# Editing a minibinder against a DUF86 domain-containing protein

The target is a DUF86 domain-containing protein from Burkholderiaceae.

Target sequence: MSKDTLRLTAYLEHIVEAIQRIERYSEDMDKSMFEASELVQDAIIRNIEVVGEAANNILKRYPDFAAAHSGLPWGKAYGTRNALAHGYYQIDLDIVWNTVTNILPSLRNDIQALLDGMGDNDKPAA

Starting binder sequence: PNYMVLFIAINFLLIALIAAIKGREAGLKMLDEQYEFYKEKFKDDPEMQKEIDELYEEAKKMILQ

Predicted starting complex, target first:
């Protein structure tokens, strides 16, 4: 297993672990319960940022893996990340909930299948 | 708006990763669905509309490569 493969695997595992934390935090919740808990909201949003940073590193550092040459313009988004400005418009909790329910499960499943193929079988036989 | 832009950028980036793993058609379908969702959520915010459009075009380029 190459050094590059080990590092890619670590990023992929970080994504899965962060999504699994999100799933635990939102377990047994519906959208209404999620909207009522600022603690759960903050925990989920923080882990979505962890997932995003790992994904950005994969796409930037492993162009053969993703056929991508650069990440999105993170500098534009990070310039004022510590501003608490979204309070005046509400962080769109619909958007956060949509991420948790419609994007992350697919991503986790796809990454887990990829990790399973990388760890025990360097190529599928059929 | 900058934190919101970050969050949308993260979601489009995740979709680009899904496209790299599962295929372009699946990624583009999900990208378009999320794009329309964001455009509706920020329909009264012209600055966010512009930011969402820019992020969408970048994510689309990443997927189509």
């Amino acid at each position: 297993m190459s050094k590059d493969t080990l590092r890619l695997t670590a990023y992929l595992e970080h994504i899965v672990e962060a999504i699994q934390r999100i799933e635990r935090y939102s377990e047994d919740m519906d959208k209404s319960m999620f909207e009522a808990s600022e603690l759960v909201q903050d925990a989920i949003i923080r882990n979505i940022e962890v997932v995003g940073e790992a994904a950005n590193n994969i796409l930037k550092r492993y162009p053969d893996f993703a056929a991508a040459h650069s990440g999105l313009p993170w500098g534009k988004a990070y310039g004022t990340r510590n501003a608490l400005a979204h309070g005046y418009y509400q962080i769109d909790l619909d958007i956060v909930w949509n991420t948790v329910t419609n994007i992350l499960p697919s991503l986790r499943n796809d990454i887990q299948a990829l990790l399973d193929g990388m760890g025990d079988n360097d190529k599928p036989a059929a | 708006p900058n934190y919101m832009v970050l969050f949308i950028a993260i979601n489009f980036l995740l979709i680009a990763l899904i496209a790299a793993i599962k295929g372009r058609e699946a990624g583009l379908k999900m990208l378009d669905e999320q794009y329309e969702f964001y455009k509706e959520k920020f329909k009264d915010d012209p600055e966010m509309q512009k930011e969402i459009d820019e992020l969408y075009e970048e994510a689309k380029k990443m997927i189509l490569q």

All structures and binding effects described here are computed predictions, not measurements.

## Leu14Phe and Tyr38Glu

Each mutant is compared with the parent, the best design so far, which at first is the starting binder. Its Leu14, in helix 1, rests against target Val51, Ile103 and Leu107, while its Tyr38, in helix 2, touches target Ile95.

This mutant comes out far behind in the prediction and is dropped. No reliable bound arrangement emerges. Phenylalanine may crowd a site that fits leucine, and glutamate may put charge against a nonpolar surface, but their effects cannot be separated.

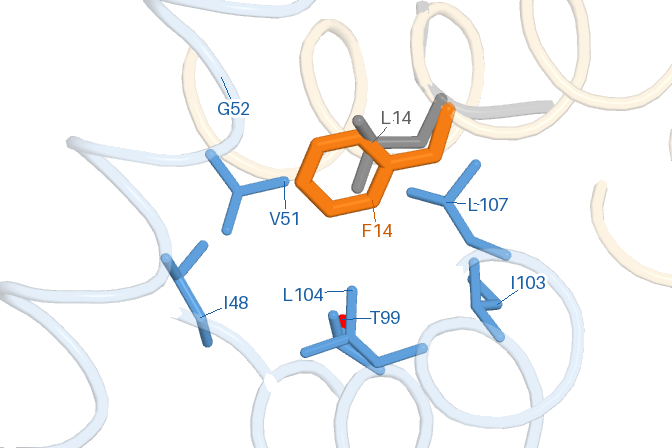
Leu14Phe near target Val51, Ile103 and Leu107, with the old side chain gray, the new one orange and target residues blue. In every panel, a dashed line is a polar contact in that particular model; some don't hold up in repeat predictions, and the text doesn't count them.

## Gln65Trp

Gln65, the binder's last residue, hydrogen-bonds to target His69. Tryptophan here is predicted to be neutral, so the parent stays.

The ring lies against target Ala67 and His69, while binder Glu54 loses its salt bridge to target Lys76. Added packing may roughly offset the lost polar contacts.

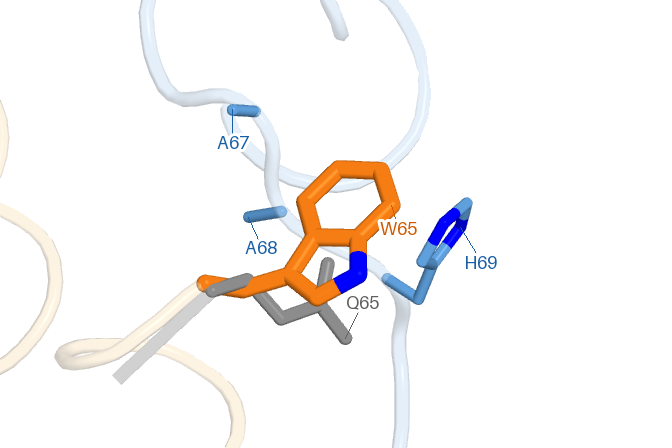
Gln65Trp beside target Ala67, Ala68 and His69.

## Glu58Asp

Glu58, in binder helix 3, only grazes target Leu72. The aspartate mutant outperforms in silico and becomes the parent.

Asp58 keeps the charge on a shorter side chain and settles against Leu72. A snugger fit may help, but the contacts explain little, since binder Glu54 loses its salt bridge to target Lys76 and binder Met62 leaves target Leu59.

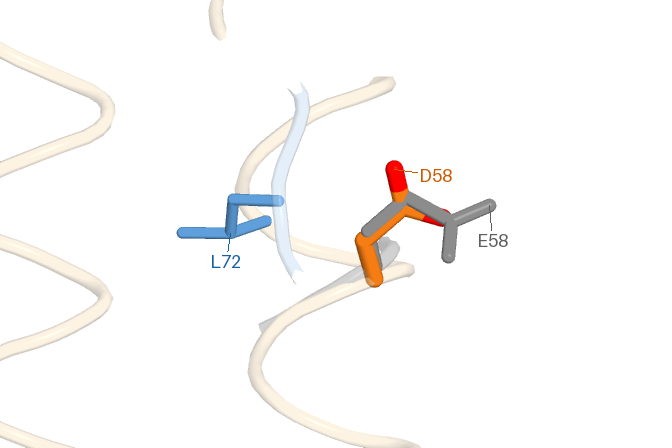
Glu58Asp next to target Leu72.

## Met4Leu and Phe37Ser

Met4, in binder helix 1, touches target Ile91, Asp92 and Ile95. Phe37, in helix 2, covers target Asp94, Ile95 and Asn98. Predicted affinity decreases, and neither edit is kept.

Leu4 retains only Asp92, and Ser37 makes no lasting contact. Among other shifts, binder Lys22 loses a hydrogen bond to target Ser106. Removing the broad aromatic face is a plausible cause, though either edit could contribute.

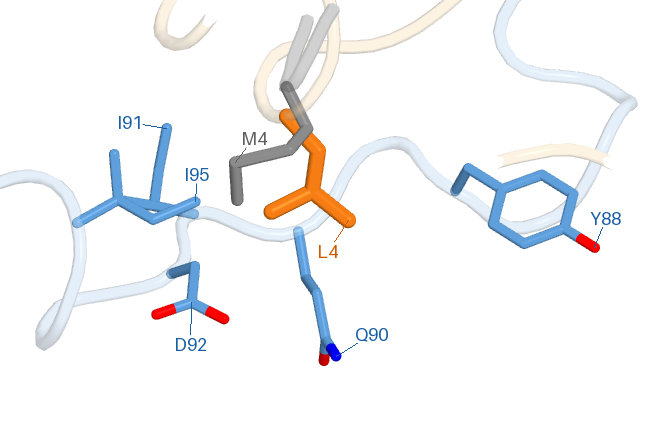
Met4Leu with target Ile91, Asp92 and Ile95.

## Tyr3Arg

Tyr3, early in binder helix 1, contacts target Ile45 and Ile91 and both touches and hydrogen-bonds to target Glu49. The mutant is a better predicted binder, and Arg3 joins Asp58 in the parent.

Arginine still reaches Ile91 and forms a salt bridge with Glu49. A positive charge probably suits this carboxylate better than a neutral hydroxyl does.

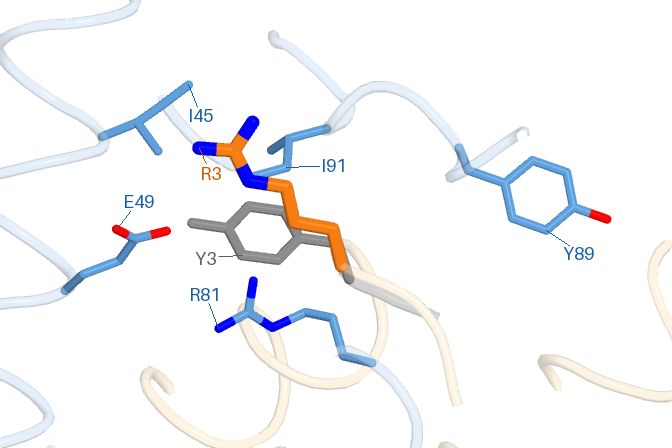
Tyr3Arg among target Ile45, Glu49 and Ile91.

## Ile18Val

Ile18, in binder helix 1, leans on target Leu107. Valine is predicted to be strongly deleterious and is not kept.

Val18 still touches Leu107, and binder Arg3 gains a hydrogen bond to target Tyr89. The smaller side chain might pack more loosely, but the contacts do not explain so large a loss.

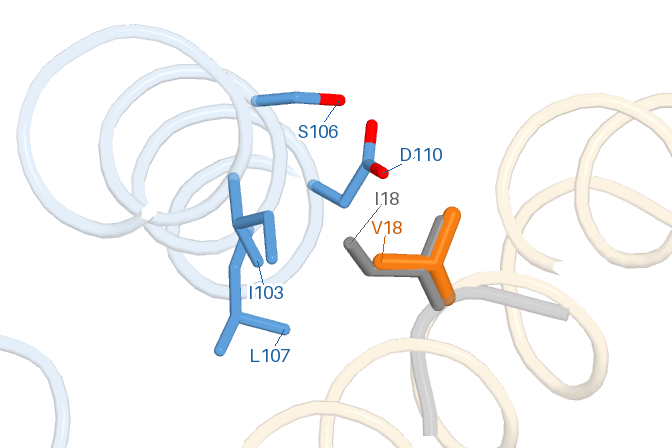
Ile18Val near target Ile103, Ser106, Leu107 and Asp110.

## Arg3Ile

The parent's Arg3 pairs with target Glu49 and touches target Ile91. With isoleucine, predicted affinity decreases sharply, so arginine stays.

Ile3 meets target Ala83 and Ile91 but offers Glu49 no polar partner. Nonpolar packing apparently cannot replace that interaction.

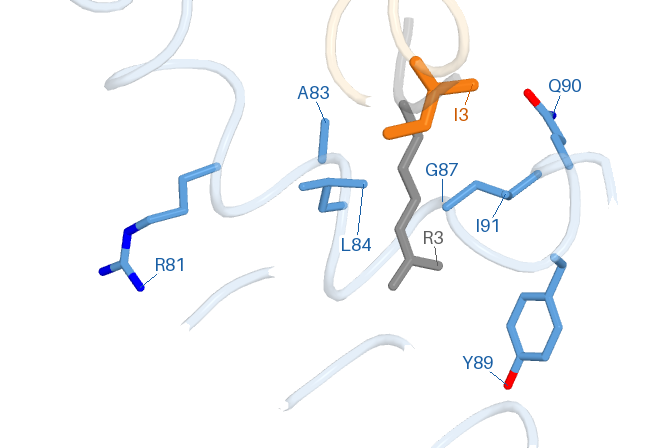
Arg3Ile beside target Ala83, Tyr89 and Ile91.

## Phe37Thr and Gln65Tyr

Binder Phe37 lies across target Asp94, Ile95 and Asn98, while binder Gln65 now merely brushes target Ala67, His69 and Ser70. The mutant underperforms badly in silico and is discarded.

Tyr65 rests on His69, but Thr37 finds no consistent partner. Both mutants with a small polar residue at 37 fall behind, suggesting that the ring matters, although neither isolates it.

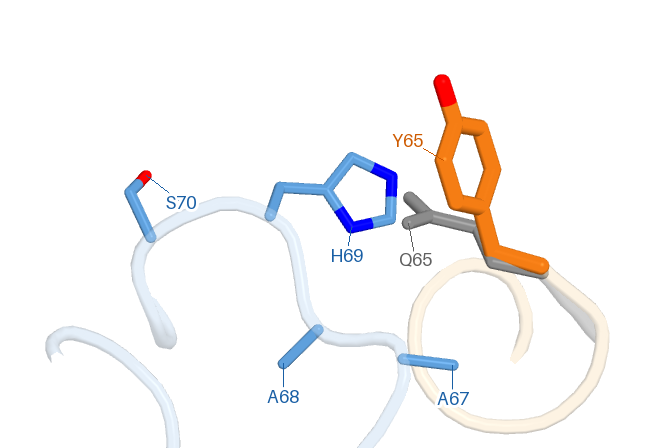
Gln65Tyr alongside target Ala67, Ala68, His69 and Ser70.

## Leu13Thr and Leu17Lys

In binder helix 1, Leu13 contacts target Ala55, Asn56, Leu59, Leu72 and Trp74. One turn along, Leu17 meets target Ala55, Phe65 and Leu107. This is a far poorer predicted binder, and the parent stands.

The mutant cannot be placed on the target with confidence. A smaller polar residue and a charged one probably suit this largely hydrophobic surface poorly, with each one's share unknown.

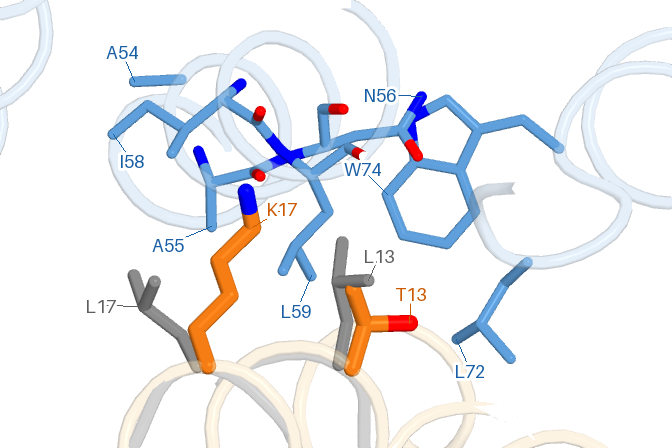
Leu13Thr and Leu17Lys laid onto the parent's pose, near target Ala55, Asn56, Leu59, Leu72 and Trp74.

## Asn11Ser

Asn11, in binder helix 1, sits against target Thr99 and Ile103 and hydrogen-bonds to the threonine. Serine comes out far behind in the prediction, so asparagine remains.

Ser11 loses Thr99 and scarcely reaches Ile103. Although also polar, it is probably too short to make the same hydrogen bond.

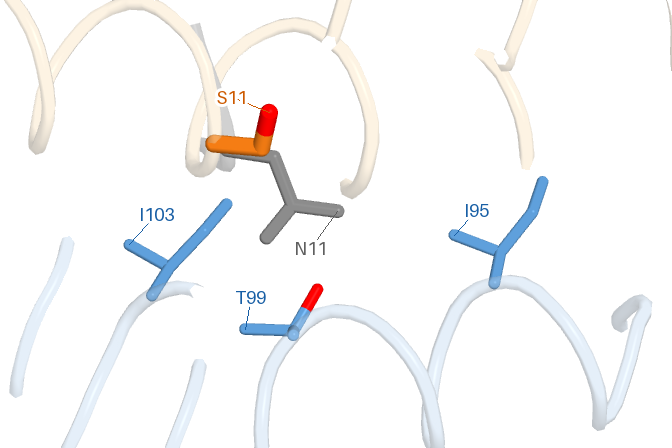
Asn11Ser with target Ile95, Thr99 and Ile103.

## Phe7Thr

Phe7, in binder helix 1, nestles among target Ile48, Ile91, Ile95 and Val96. The edit is predicted to be deleterious and is set aside.

Thr7 keeps only Ile95. Binder Ile8 and Ile10 pick up contacts, while Met4 and Phe37 shed some. Threonine seems too small to fill this hydrophobic pocket.

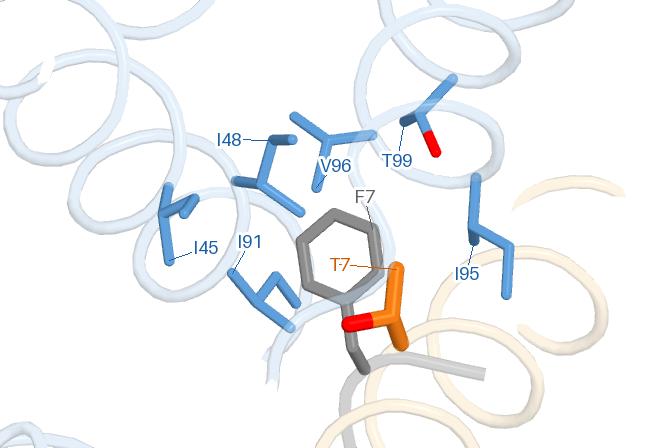
Phe7Thr among target Ile48, Ile91, Ile95 and Val96.

## Phe7Leu

Leucine now replaces the same binder ring in its pocket of target isoleucines and valine. The mutant underperforms in silico, and Phe7 stays.

Leu7 holds target Ile91 and Val96 but loses Ile48 and Ile95, though binder Ile10 now reaches Ile48. Together with threonine, this suggests that the pocket needs the ring's breadth as well as its hydrophobicity.

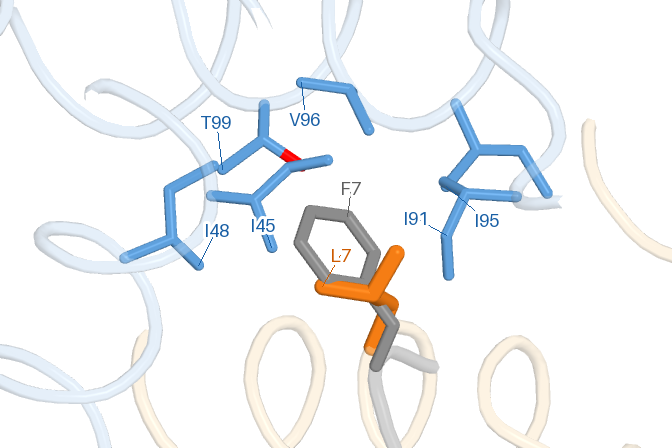
Phe7Leu surrounded by target Ile48, Ile91, Ile95 and Val96.

## Ile21Val

Ile21, late in binder helix 1, touches target Asp110 and Leu114. Valine gives a poorer predicted binder and is not carried forward.

Both contacts persist, and binder Leu17 adds one with target Ile111, so the contacts leave the loss unexplained.

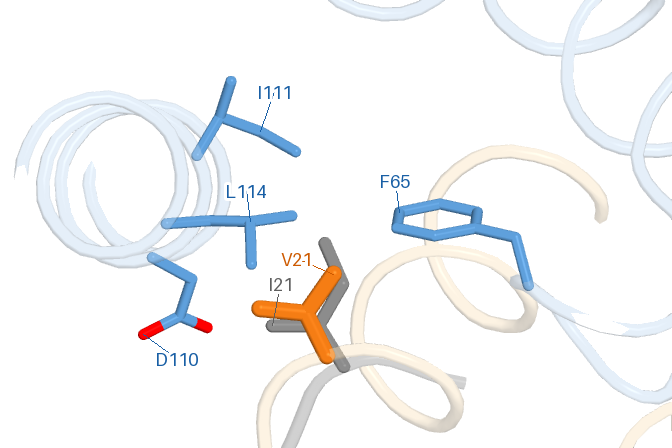
Ile21Val near target Phe65, Asp110, Ile111 and Leu114.

## Pro1Thr and Arg3Tyr

Pro1, at the binder's tip, has no stable target contact, while Arg3 pairs with target Glu49 and touches Ile91. The mutant comes out behind in the prediction, leaving the parent unchanged.

Thr1 likewise finds no steady partner. Tyr3 lies against target Tyr89 and Ile91 and hydrogen-bonds to Glu49. Giving up the salt bridge is the likely cost, mirroring Tyr3Arg, though Pro1Thr may contribute.

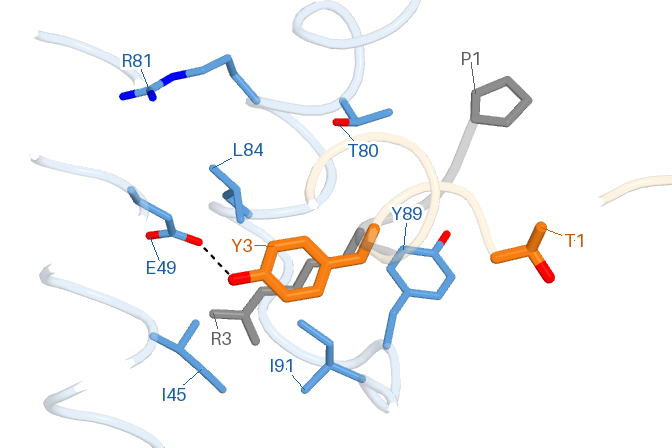
Arg3Tyr and Pro1Thr, with target Glu49, Tyr89 and Ile91.

## Met4Gln and Leu13Ile

Binder Met4 contacts target Ile91, Asp92 and Ile95, and binder Leu13 contacts target Ala55, Asn56, Leu59, Leu72 and Trp74. Predicted affinity increases, and both edits enter the parent.

Gln4 keeps Ile91 and hydrogen-bonds to the backbone of Asp92, in a target loop. Ile13 retains Ala55, Asn56 and Trp74, and binder Phe7 gains target Ile45. The new hydrogen bond may help while isoleucine preserves enough hydrophobic packing, but neither edit can be credited alone.

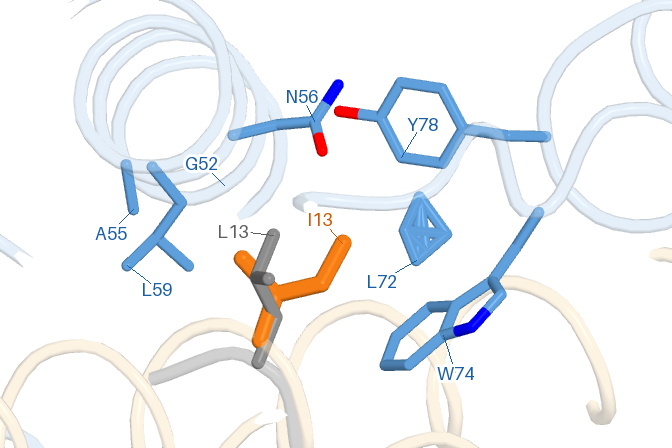
Leu13Ile beside target Ala55, Asn56, Leu59, Leu72 and Trp74.

## Lys22Asn

Lys22, in binder helix 1, hydrogen-bonds to target Ser106 and lies against target Asp110, forming a salt bridge. The edit is predicted to be neutral and is not adopted.

Asn22 touches Asp110 but makes neither polar interaction, and binder Phe7 loses target Ile45. Perhaps water competes for these polar groups, leaving their pairing little net value.

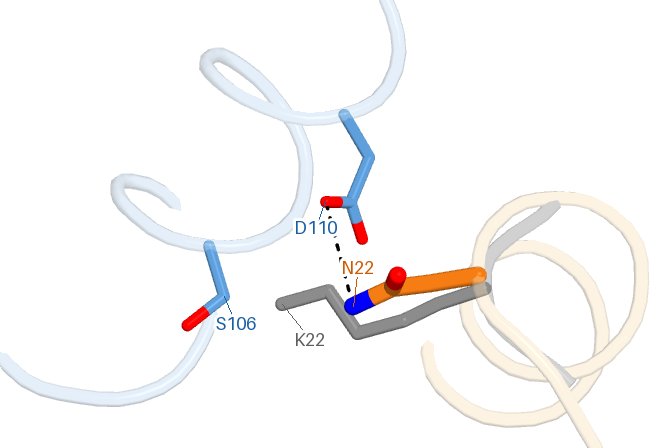
Lys22Asn next to target Ser106 and Asp110.

## What this target wants from a binder

The best design carries Tyr3Arg, Met4Gln, Leu13Ile and Glu58Asp. It comes out far ahead of the start in the prediction, with a confidently modelled interface.

Final binder sequence: PNRQVLFIAINFILIALIAAIKGREAGLKMLDEQYEFYKEKFKDDPEMQKEIDELYEDAKKMILQ

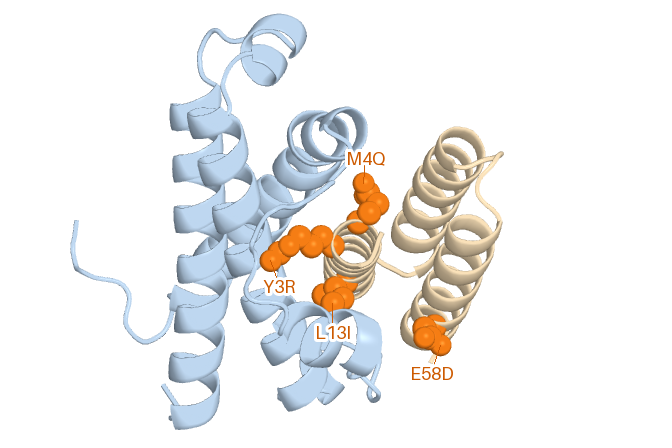
The final complex, with the target pale blue, the binder pale orange and side chains that differ from the start as orange spheres.

The predictions favor a hydrophobic face along binder helix 1, with a broad aromatic ring at 7 and isoleucine over valine at 18 and 21. Paired edits also point, less firmly, to aliphatic residues at 13, 14 and 17, and to aromatics at 37 and 38 in helix 2, against target Ile95.

Polar side chains are favored where they reach a partner: asparagine at 11 for target Thr99, and possibly glutamine at 4 for the target's Asp92 backbone. At 3, arginine is preferred to tyrosine and especially isoleucine. Pairing with target Glu49 is a tentative explanation, since the final model does not show that salt bridge. Aspartate is favored over glutamate at 58, while binder positions 22 and 65 each tolerate a substitution.

The predictions argue against shrinking binder residues 7, 11, 18 or 21 and, more tentatively, against adding bulk at 14 or putting polar or charged side chains at 13, 17, 37 or 38.